Scientist: The target is the GxxExxY protein from the Parcubacteria group: MTIYTKKGEQILYEKESYVLRGLFMKIYNEIGPGIKESVYVKALIQEFKENNILFENEKNIKIIRKGEVIGKFRVDFLVYNKIIIEIKALEFLPAVSQRQLQTYLSGSVYRLGFLVNFGGNKLEIIRKINDKAKRLALL

The starting nanobody is: QVQLVESGGGLVQPGGRLRLSCAASGFTGSIDLMQWYRQSPGTERELVAAINMKRGTTDYGDSVKGRFTISRDNAKTTVYLEMNSLKPEDTATYYCSAFAGFNQYWGRGTQVTVSS

Predicted complex (target, then binder):
Amino acid sequence: MTIYTKKGEQILYEKESYVLRGLFMKIYNEIGPGIKESVYVKALIQEFKENNILFENEKNIKIIRKGEVIGKFRVDFLVYNKIIIEIKALEFLPAVSQRQLQTYLSGSVYRLGFLVNFGGNKLEIIRKINDKAKRLALL
Amino acid sequence: QVQLVESGGGLVQPGGRLRLSCAASGFTGSIDLMQWYRQSPGTERELVAAINMKRGTTDYGDSVKGRFTISRDNAKTTVYLEMNSLKPEDTATYYCSAFAGFNQYWGRGTQVTVSS
């Protein structure tokens, strides 16, 4: 799903997203499905280092409501200090995984997340947007 | 034993500068990537700067671009963070981190306080 700014000029983090999608596809093409999640995570670490992508692995994100921290969740990556990435290696990606990413984003300061499943017979990349976080990030 | 030791923190006035050092020891393999993080009480840890140890390429968080410079001394496995034009919002504990392969290692941190 594509989201434009209020000015209608560009897709949120389009350049970063293009790079990341390319890396996801490269890994899927080279490794394929059927291997445990940690292998895909390590492959991404290799690619982030090689491509000089600023990243944090296993990042704890606070859930904020009414100015208070009410919980936290851990994501596989935070890249460019602004894009959340969750990795799965499931034969079929359950719908609850998508809702979970959306929930995490909605409670955070981050505007964009990817849920990437490497375990199916084709690569699945789910993009989620949190427009509320736009205002929080500007503070 | 693998160890990362930060030093160079302290109290400085706004507009001032500091140089942090992170000395790595006990690593048997190559360190691929070194990073600086910072964290203030009650906030999330923030990635500040990174340097690819093979290529020497660097990248920075938006909040510090143009003010902070990461660099390294290859012979001693030491990285530096030159911090210029310091602001009160830069007050934090600064942590060094290193990747050697897929393992990430952390230092214990050094305090930087920017106050009038």

All structures and binding effects here are predictions from modelled interfaces, not measurements.

Numbering sequentially along each chain, what do the binder replacements F99Q and G101L do together in CDR3?

Colleague: Predicted affinity is far lower. In the parent sequence, Phe99 rests against target Phe55 and the Gly101 backbone hydrogen-bonds to target Lys49. The variant cannot be placed reliably, and this pair alone cannot show which replacement is responsible.

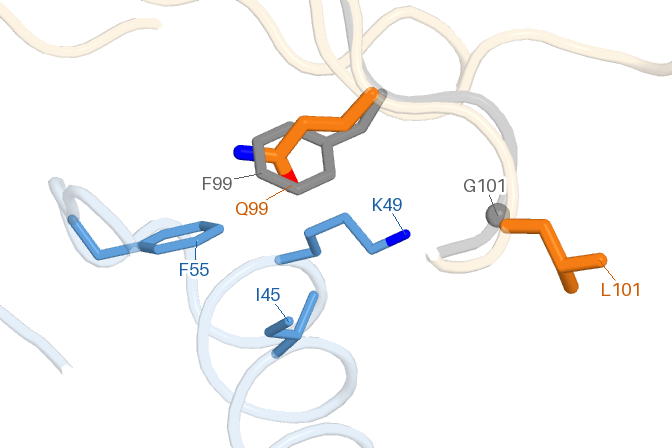
F99Q and G101L are overlaid on the parent pose near target Ile45, Lys49 and Phe55, with old side chains gray, new ones orange and target residues blue. Each close-up shows one of several predicted models, with close polar atoms joined by dashes; only those that persist from model to model count as bonds in the text.

Scientist: What about A50R in CDR2?

Colleague: The calculation strongly disfavors it. Ala50 only grazes target Leu54, whereas arginine contacts target Asn52 and hydrogen-bonds to its backbone. However, binder Gln35 and Asn52 lose their hydrogen bonds to the target backbone, and binder Asp59 leaves target Leu54. The long side chain may push its neighbors out of place.

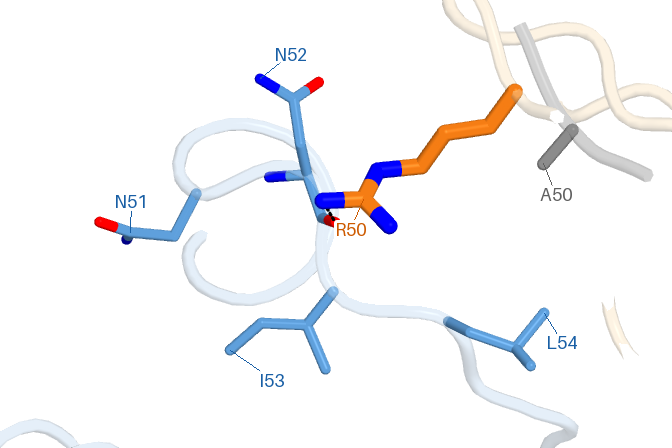
A50R is shown with target Asn51, Asn52, Ile53 and Leu54.

Scientist: How does F99L fare?

Colleague: It scores far below the parent sequence. No dependable binding arrangement emerges with leucine, suggesting that the contact with target Phe55 needs a broad aromatic surface as well as hydrophobicity.

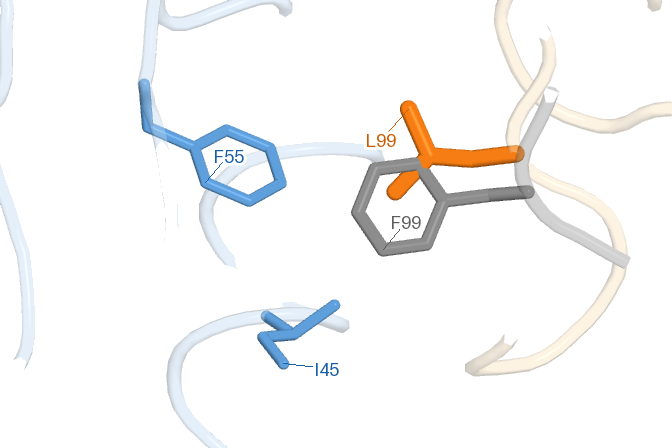
F99L is shown with target Ile45 and Phe55.

Scientist: And F102M, further along CDR3?

Colleague: It is expected to reduce affinity. Methionine touches the same target helix residues as phenylalanine, Lys42, Ile45 and Gln46, and binder Asp62 gains a salt bridge to target Lys82. Those contacts don't explain the decline, though a flexible chain may fit less snugly than a ring.

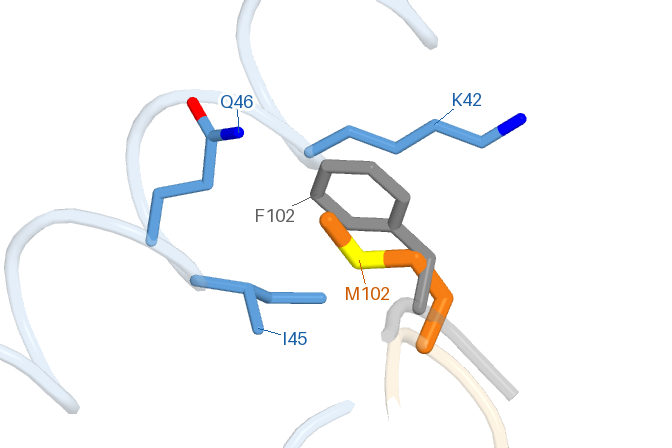
F102M is shown with target Lys42, Ile45 and Gln46.

Scientist: What does L33D do in CDR1?

Colleague: Predicted affinity is much lower. Leu33 lies against target Lys49 and Phe55, while the aspartate variant has no reliable placement. Despite the nearby lysine, burying a charge beside a phenyl ring is probably costly.

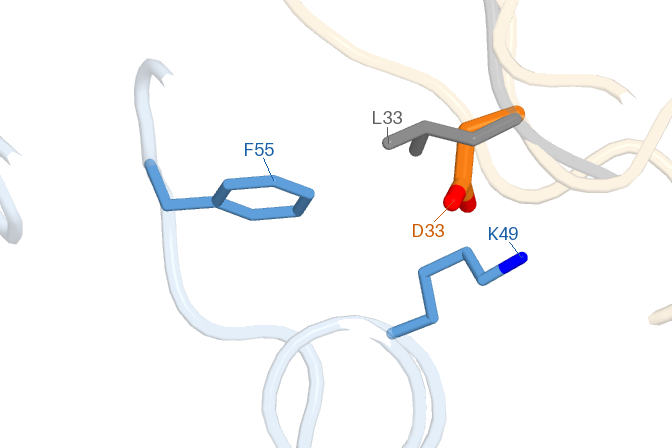
L33D is overlaid on the parent pose near target Lys49 and Phe55.

Scientist: What happens with G101N?

Colleague: It scores below the parent sequence. Asparagine keeps glycine's backbone hydrogen bond to target Lys49, so the contacts leave this result unexplained.

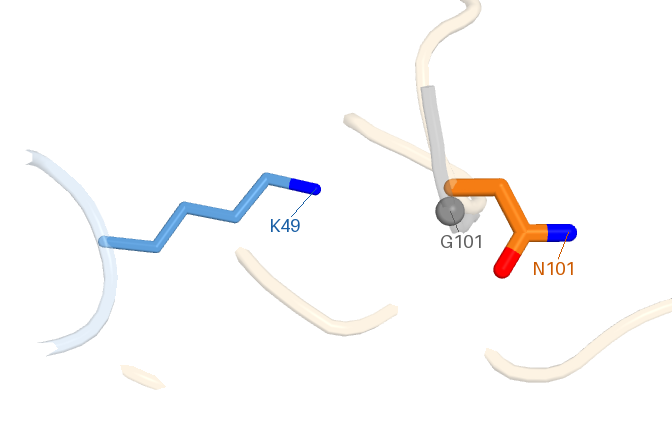
G101N is shown with target Lys49.

Scientist: And F99W?

Colleague: It is expected to enhance affinity, and it joins the parent sequence. Tryptophan retains the contact with target Phe55 and also reaches target Ile45 and Asn57. Its larger ring system seems to span the helix and strand, consistent with leucine being inadequate here.

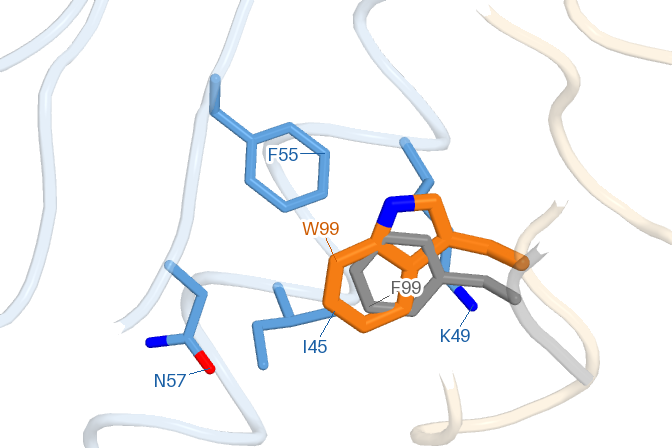
F99W is shown with target Ile45, Lys49, Phe55 and Asn57.

Scientist: How about L33Y together with T58K in CDR2?

Colleague: The calculation favors the pair, and both are carried forward. Tyr33 keeps leucine's packing against target Lys49 and Phe55 and adds a hydrogen bond to the backbone of target Ile53. Binder Trp99 now touches target Lys49 too. Lys58 makes the same backbone hydrogen bond to target Asn52 as threonine. The contacts point toward tyrosine, but neither replacement is isolated.

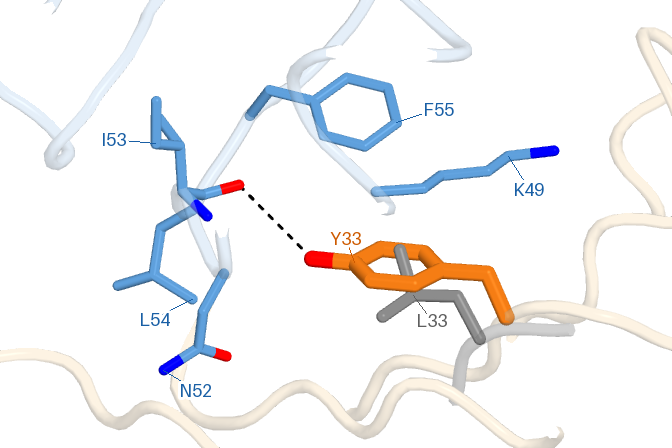
L33Y is shown with target Lys49, Asn52, Ile53, Leu54 and Phe55.

Scientist: What does Y33S do?

Colleague: It scores far below the new parent sequence. Serine merely brushes target Lys49, giving up the packing against target Phe55 and the bond to target Ile53. Binder Gln35 also loses its hydrogen bond to the target backbone. A hydroxyl apparently needs the ring's reach and bulk here.

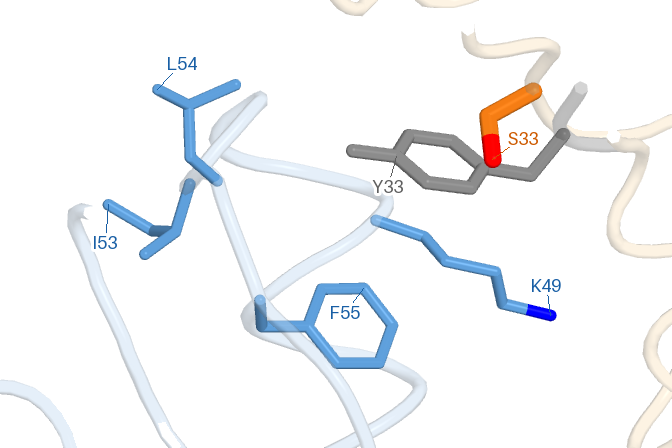
Y33S is shown with target Lys49, Ile53, Leu54 and Phe55.

Scientist: And Y33W?

Colleague: It is heavily disfavored by the calculation. Tyrosine's packing and hydrogen bond give way to an uncertain placement of the binder. Tryptophan may be too wide for this site, and it lacks the hydroxyl.

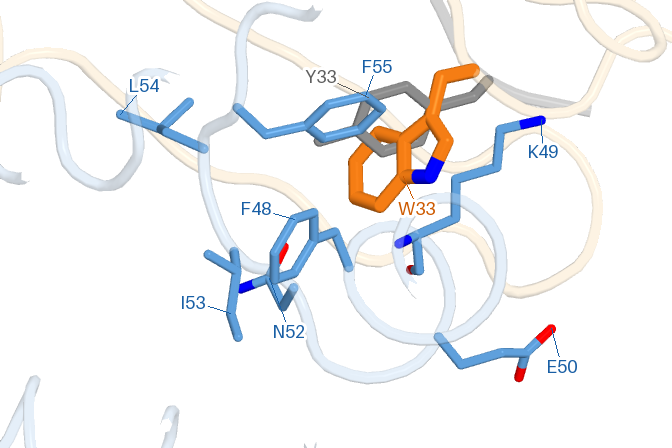
Y33W is overlaid on the parent pose near target Phe48, Lys49, Glu50, Asn52, Ile53, Leu54 and Phe55.

Scientist: What about R55N in CDR2, combined with F102W?

Colleague: That variant is expected to reduce affinity sharply. Binder Arg55 forms a salt bridge with target Glu50, whereas asparagine finds no lasting partner. Trp102 still meets target Lys42 and Gln46 but misses Ile45. A backbone hydrogen bond gained between binder Thr43 and target Lys62 does not compensate. Either replacement, or both, could be responsible.

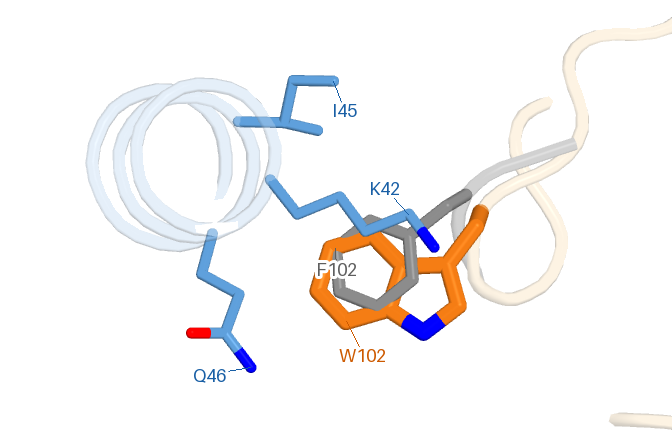
F102W is shown with target Lys42, Ile45 and Gln46.

Scientist: How does F102D compare?

Colleague: Predicted affinity is far lower. Aspartate touches only target Lys42, losing Ile45 and Gln46. This stretch of helix seems to reward nonpolar coverage more than a charge opposite to its lysine.

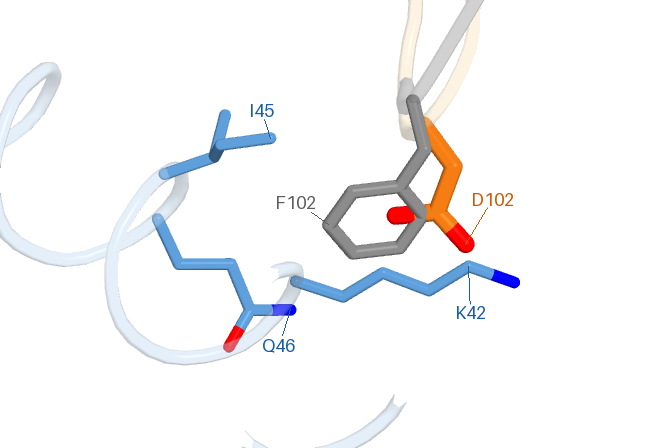
F102D is shown with target Lys42, Ile45 and Gln46.

Scientist: What happens with T57Q and K58E in CDR2?

Colleague: The variant scores about level with the parent sequence, so neither is kept. Gln57 lies against target Asn52 as threonine does, and Glu58 preserves the backbone hydrogen bond to that residue. A salt bridge appears between binder Asp62 and target Lys82, with no evident net benefit.

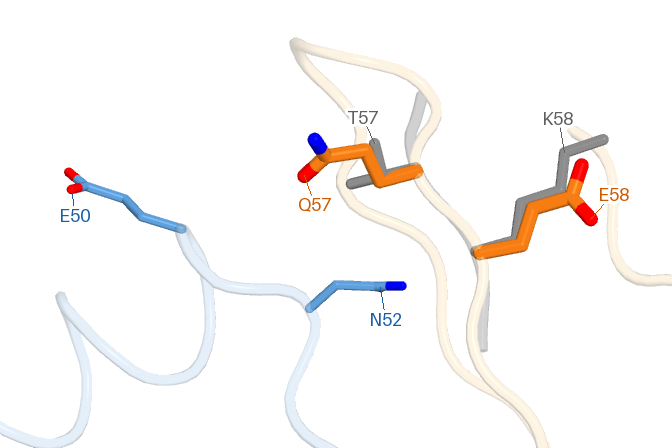
T57Q and K58E are shown with target Glu50 and Asn52.

Scientist: And G101L by itself?

Colleague: Predicted affinity is essentially unchanged, and glycine stays. The backbone hydrogen bond to target Lys49 persists, so a side chain can fit here. That casts suspicion on F99Q in the first variant, although the parent sequence now differs.

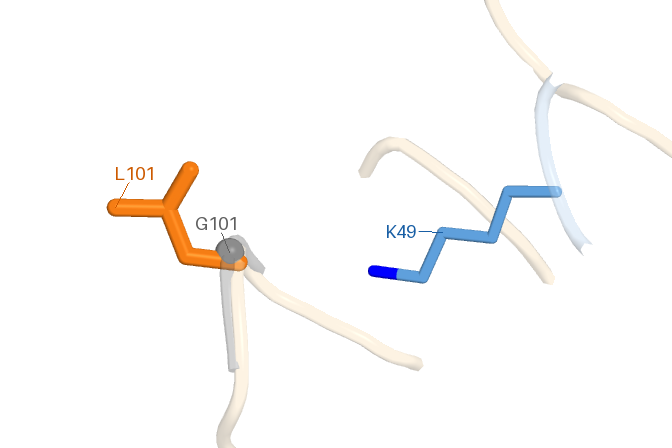
G101L is shown with target Lys49.

Scientist: What does K58R do?

Colleague: The calculation has no real preference, so lysine remains. Threonine, lysine, glutamate and arginine all bond to target Asn52 through their backbone, which probably explains why charge matters little here.

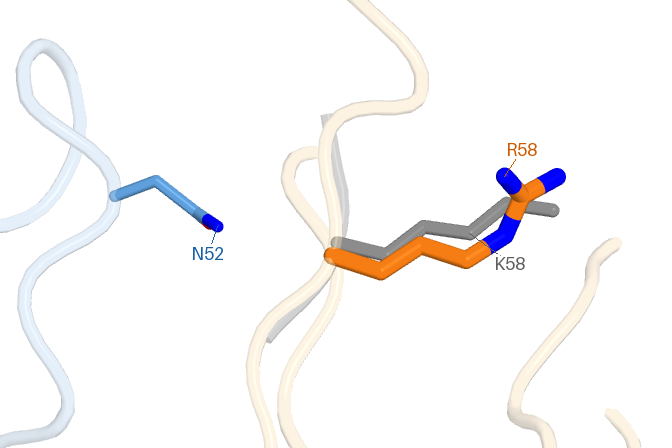
K58R is shown with target Asn52.

Scientist: How about R55K?

Colleague: It is expected to leave affinity about the same and is not adopted. The salt bridge to target Glu50 gives way to a hydrogen bond with that residue's backbone, so the bridge itself appears dispensable.

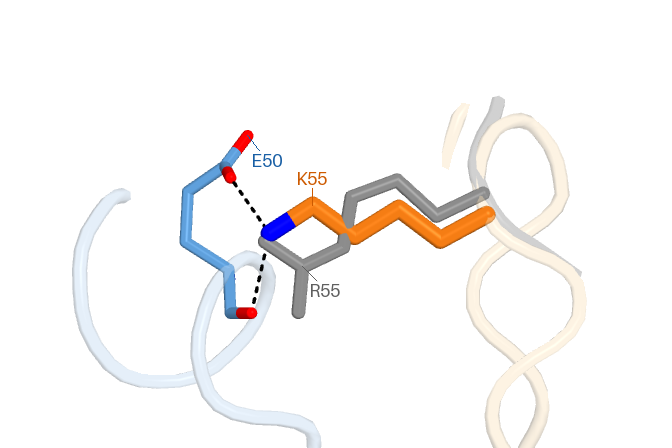
R55K is shown with target Glu50.

Scientist: And D59M in CDR2?

Colleague: Predicted affinity is higher, and methionine enters the parent sequence. Aspartate touches only target Leu54, while methionine lies along target Asn52, Ile53 and Leu54. Binder Asn52 gains a hydrogen bond to target Asn52, although binder Trp99 loses contact with target Lys49. A flexible, nonpolar chain plausibly suits this largely hydrophobic loop better than a carboxylate.

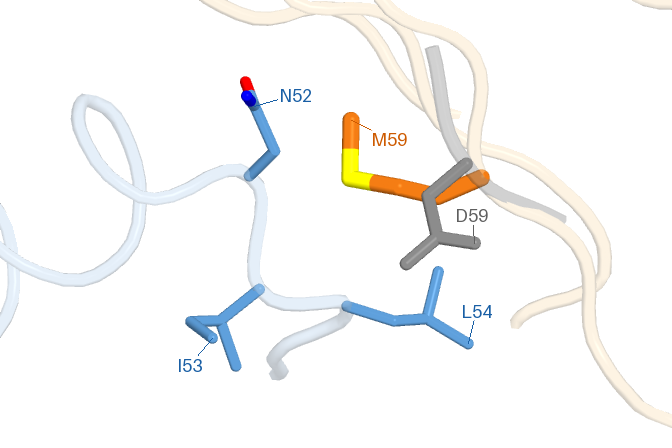
D59M is shown with target Asn52, Ile53 and Leu54.

Scientist: What about M59Y?

Colleague: It scores far below the parent sequence. Tyrosine keeps target Leu54 but loses Asn52 and Ile53, and the backbone hydrogen bond from binder Gly42 to target Lys62 disappears. A rigid ring may be unable to follow the loop as methionine does.

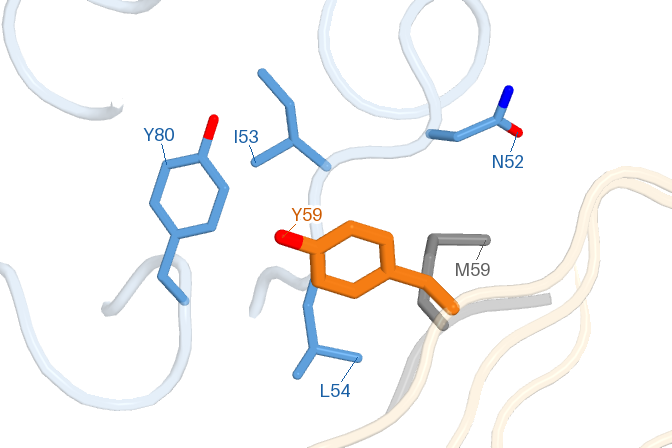
M59Y is shown with target Asn52, Ile53, Leu54 and Tyr80.

Scientist: Which design is best overall?

Colleague: The one carrying L33Y, T58K, D59M and F99W, which scores far above the start and has a confidently predicted interface: QVQLVESGGGLVQPGGRLRLSCAASGFTGSIDYMQWYRQSPGTERELVAAINMKRGTKMYGDSVKGRFTISRDNAKTTVYLEMNSLKPEDTATYYCSAWAGFNQYWGRGTQVTVSS

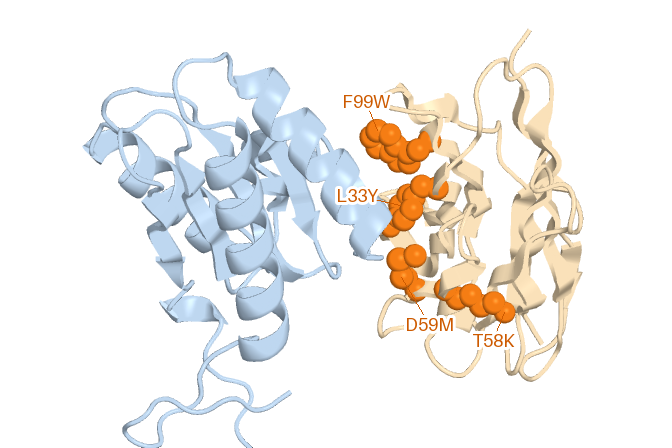
The final complex shows the target in pale blue and the binder in pale orange, with side chains that differ from the start as orange spheres.

Scientist: So what does this target want from a binder?

Colleague: The predictions favor closely fitted packing on the target's helix and the adjoining loop and strand. That means binder Trp99 against target Ile45, Phe55 and Asn57, binder Phe102 along the helix, and flexible binder Met59 on the loop. At binder position 33 they favor tyrosine, which packs against target Lys49 and Phe55 while bonding to the backbone of Ile53.

Around these, binder Asp32 forms a modelled salt bridge with target Lys49, and binder Gln35 and Asn52 bond to the target backbone. Framework residues, including Tyr37, Glu44 and Leu47, extend the interface, though no variant probes these supporting positions.

Binder positions 55, 57 and 58 tolerate some polar replacements, and 101 accepts leucine in one parent sequence but not asparagine in another. The predictions disfavor aspartate, serine or tryptophan at 33, arginine at 50, tyrosine at 59, leucine at 99, and methionine or aspartate at 102. They favor added bulk only where its shape suits the site.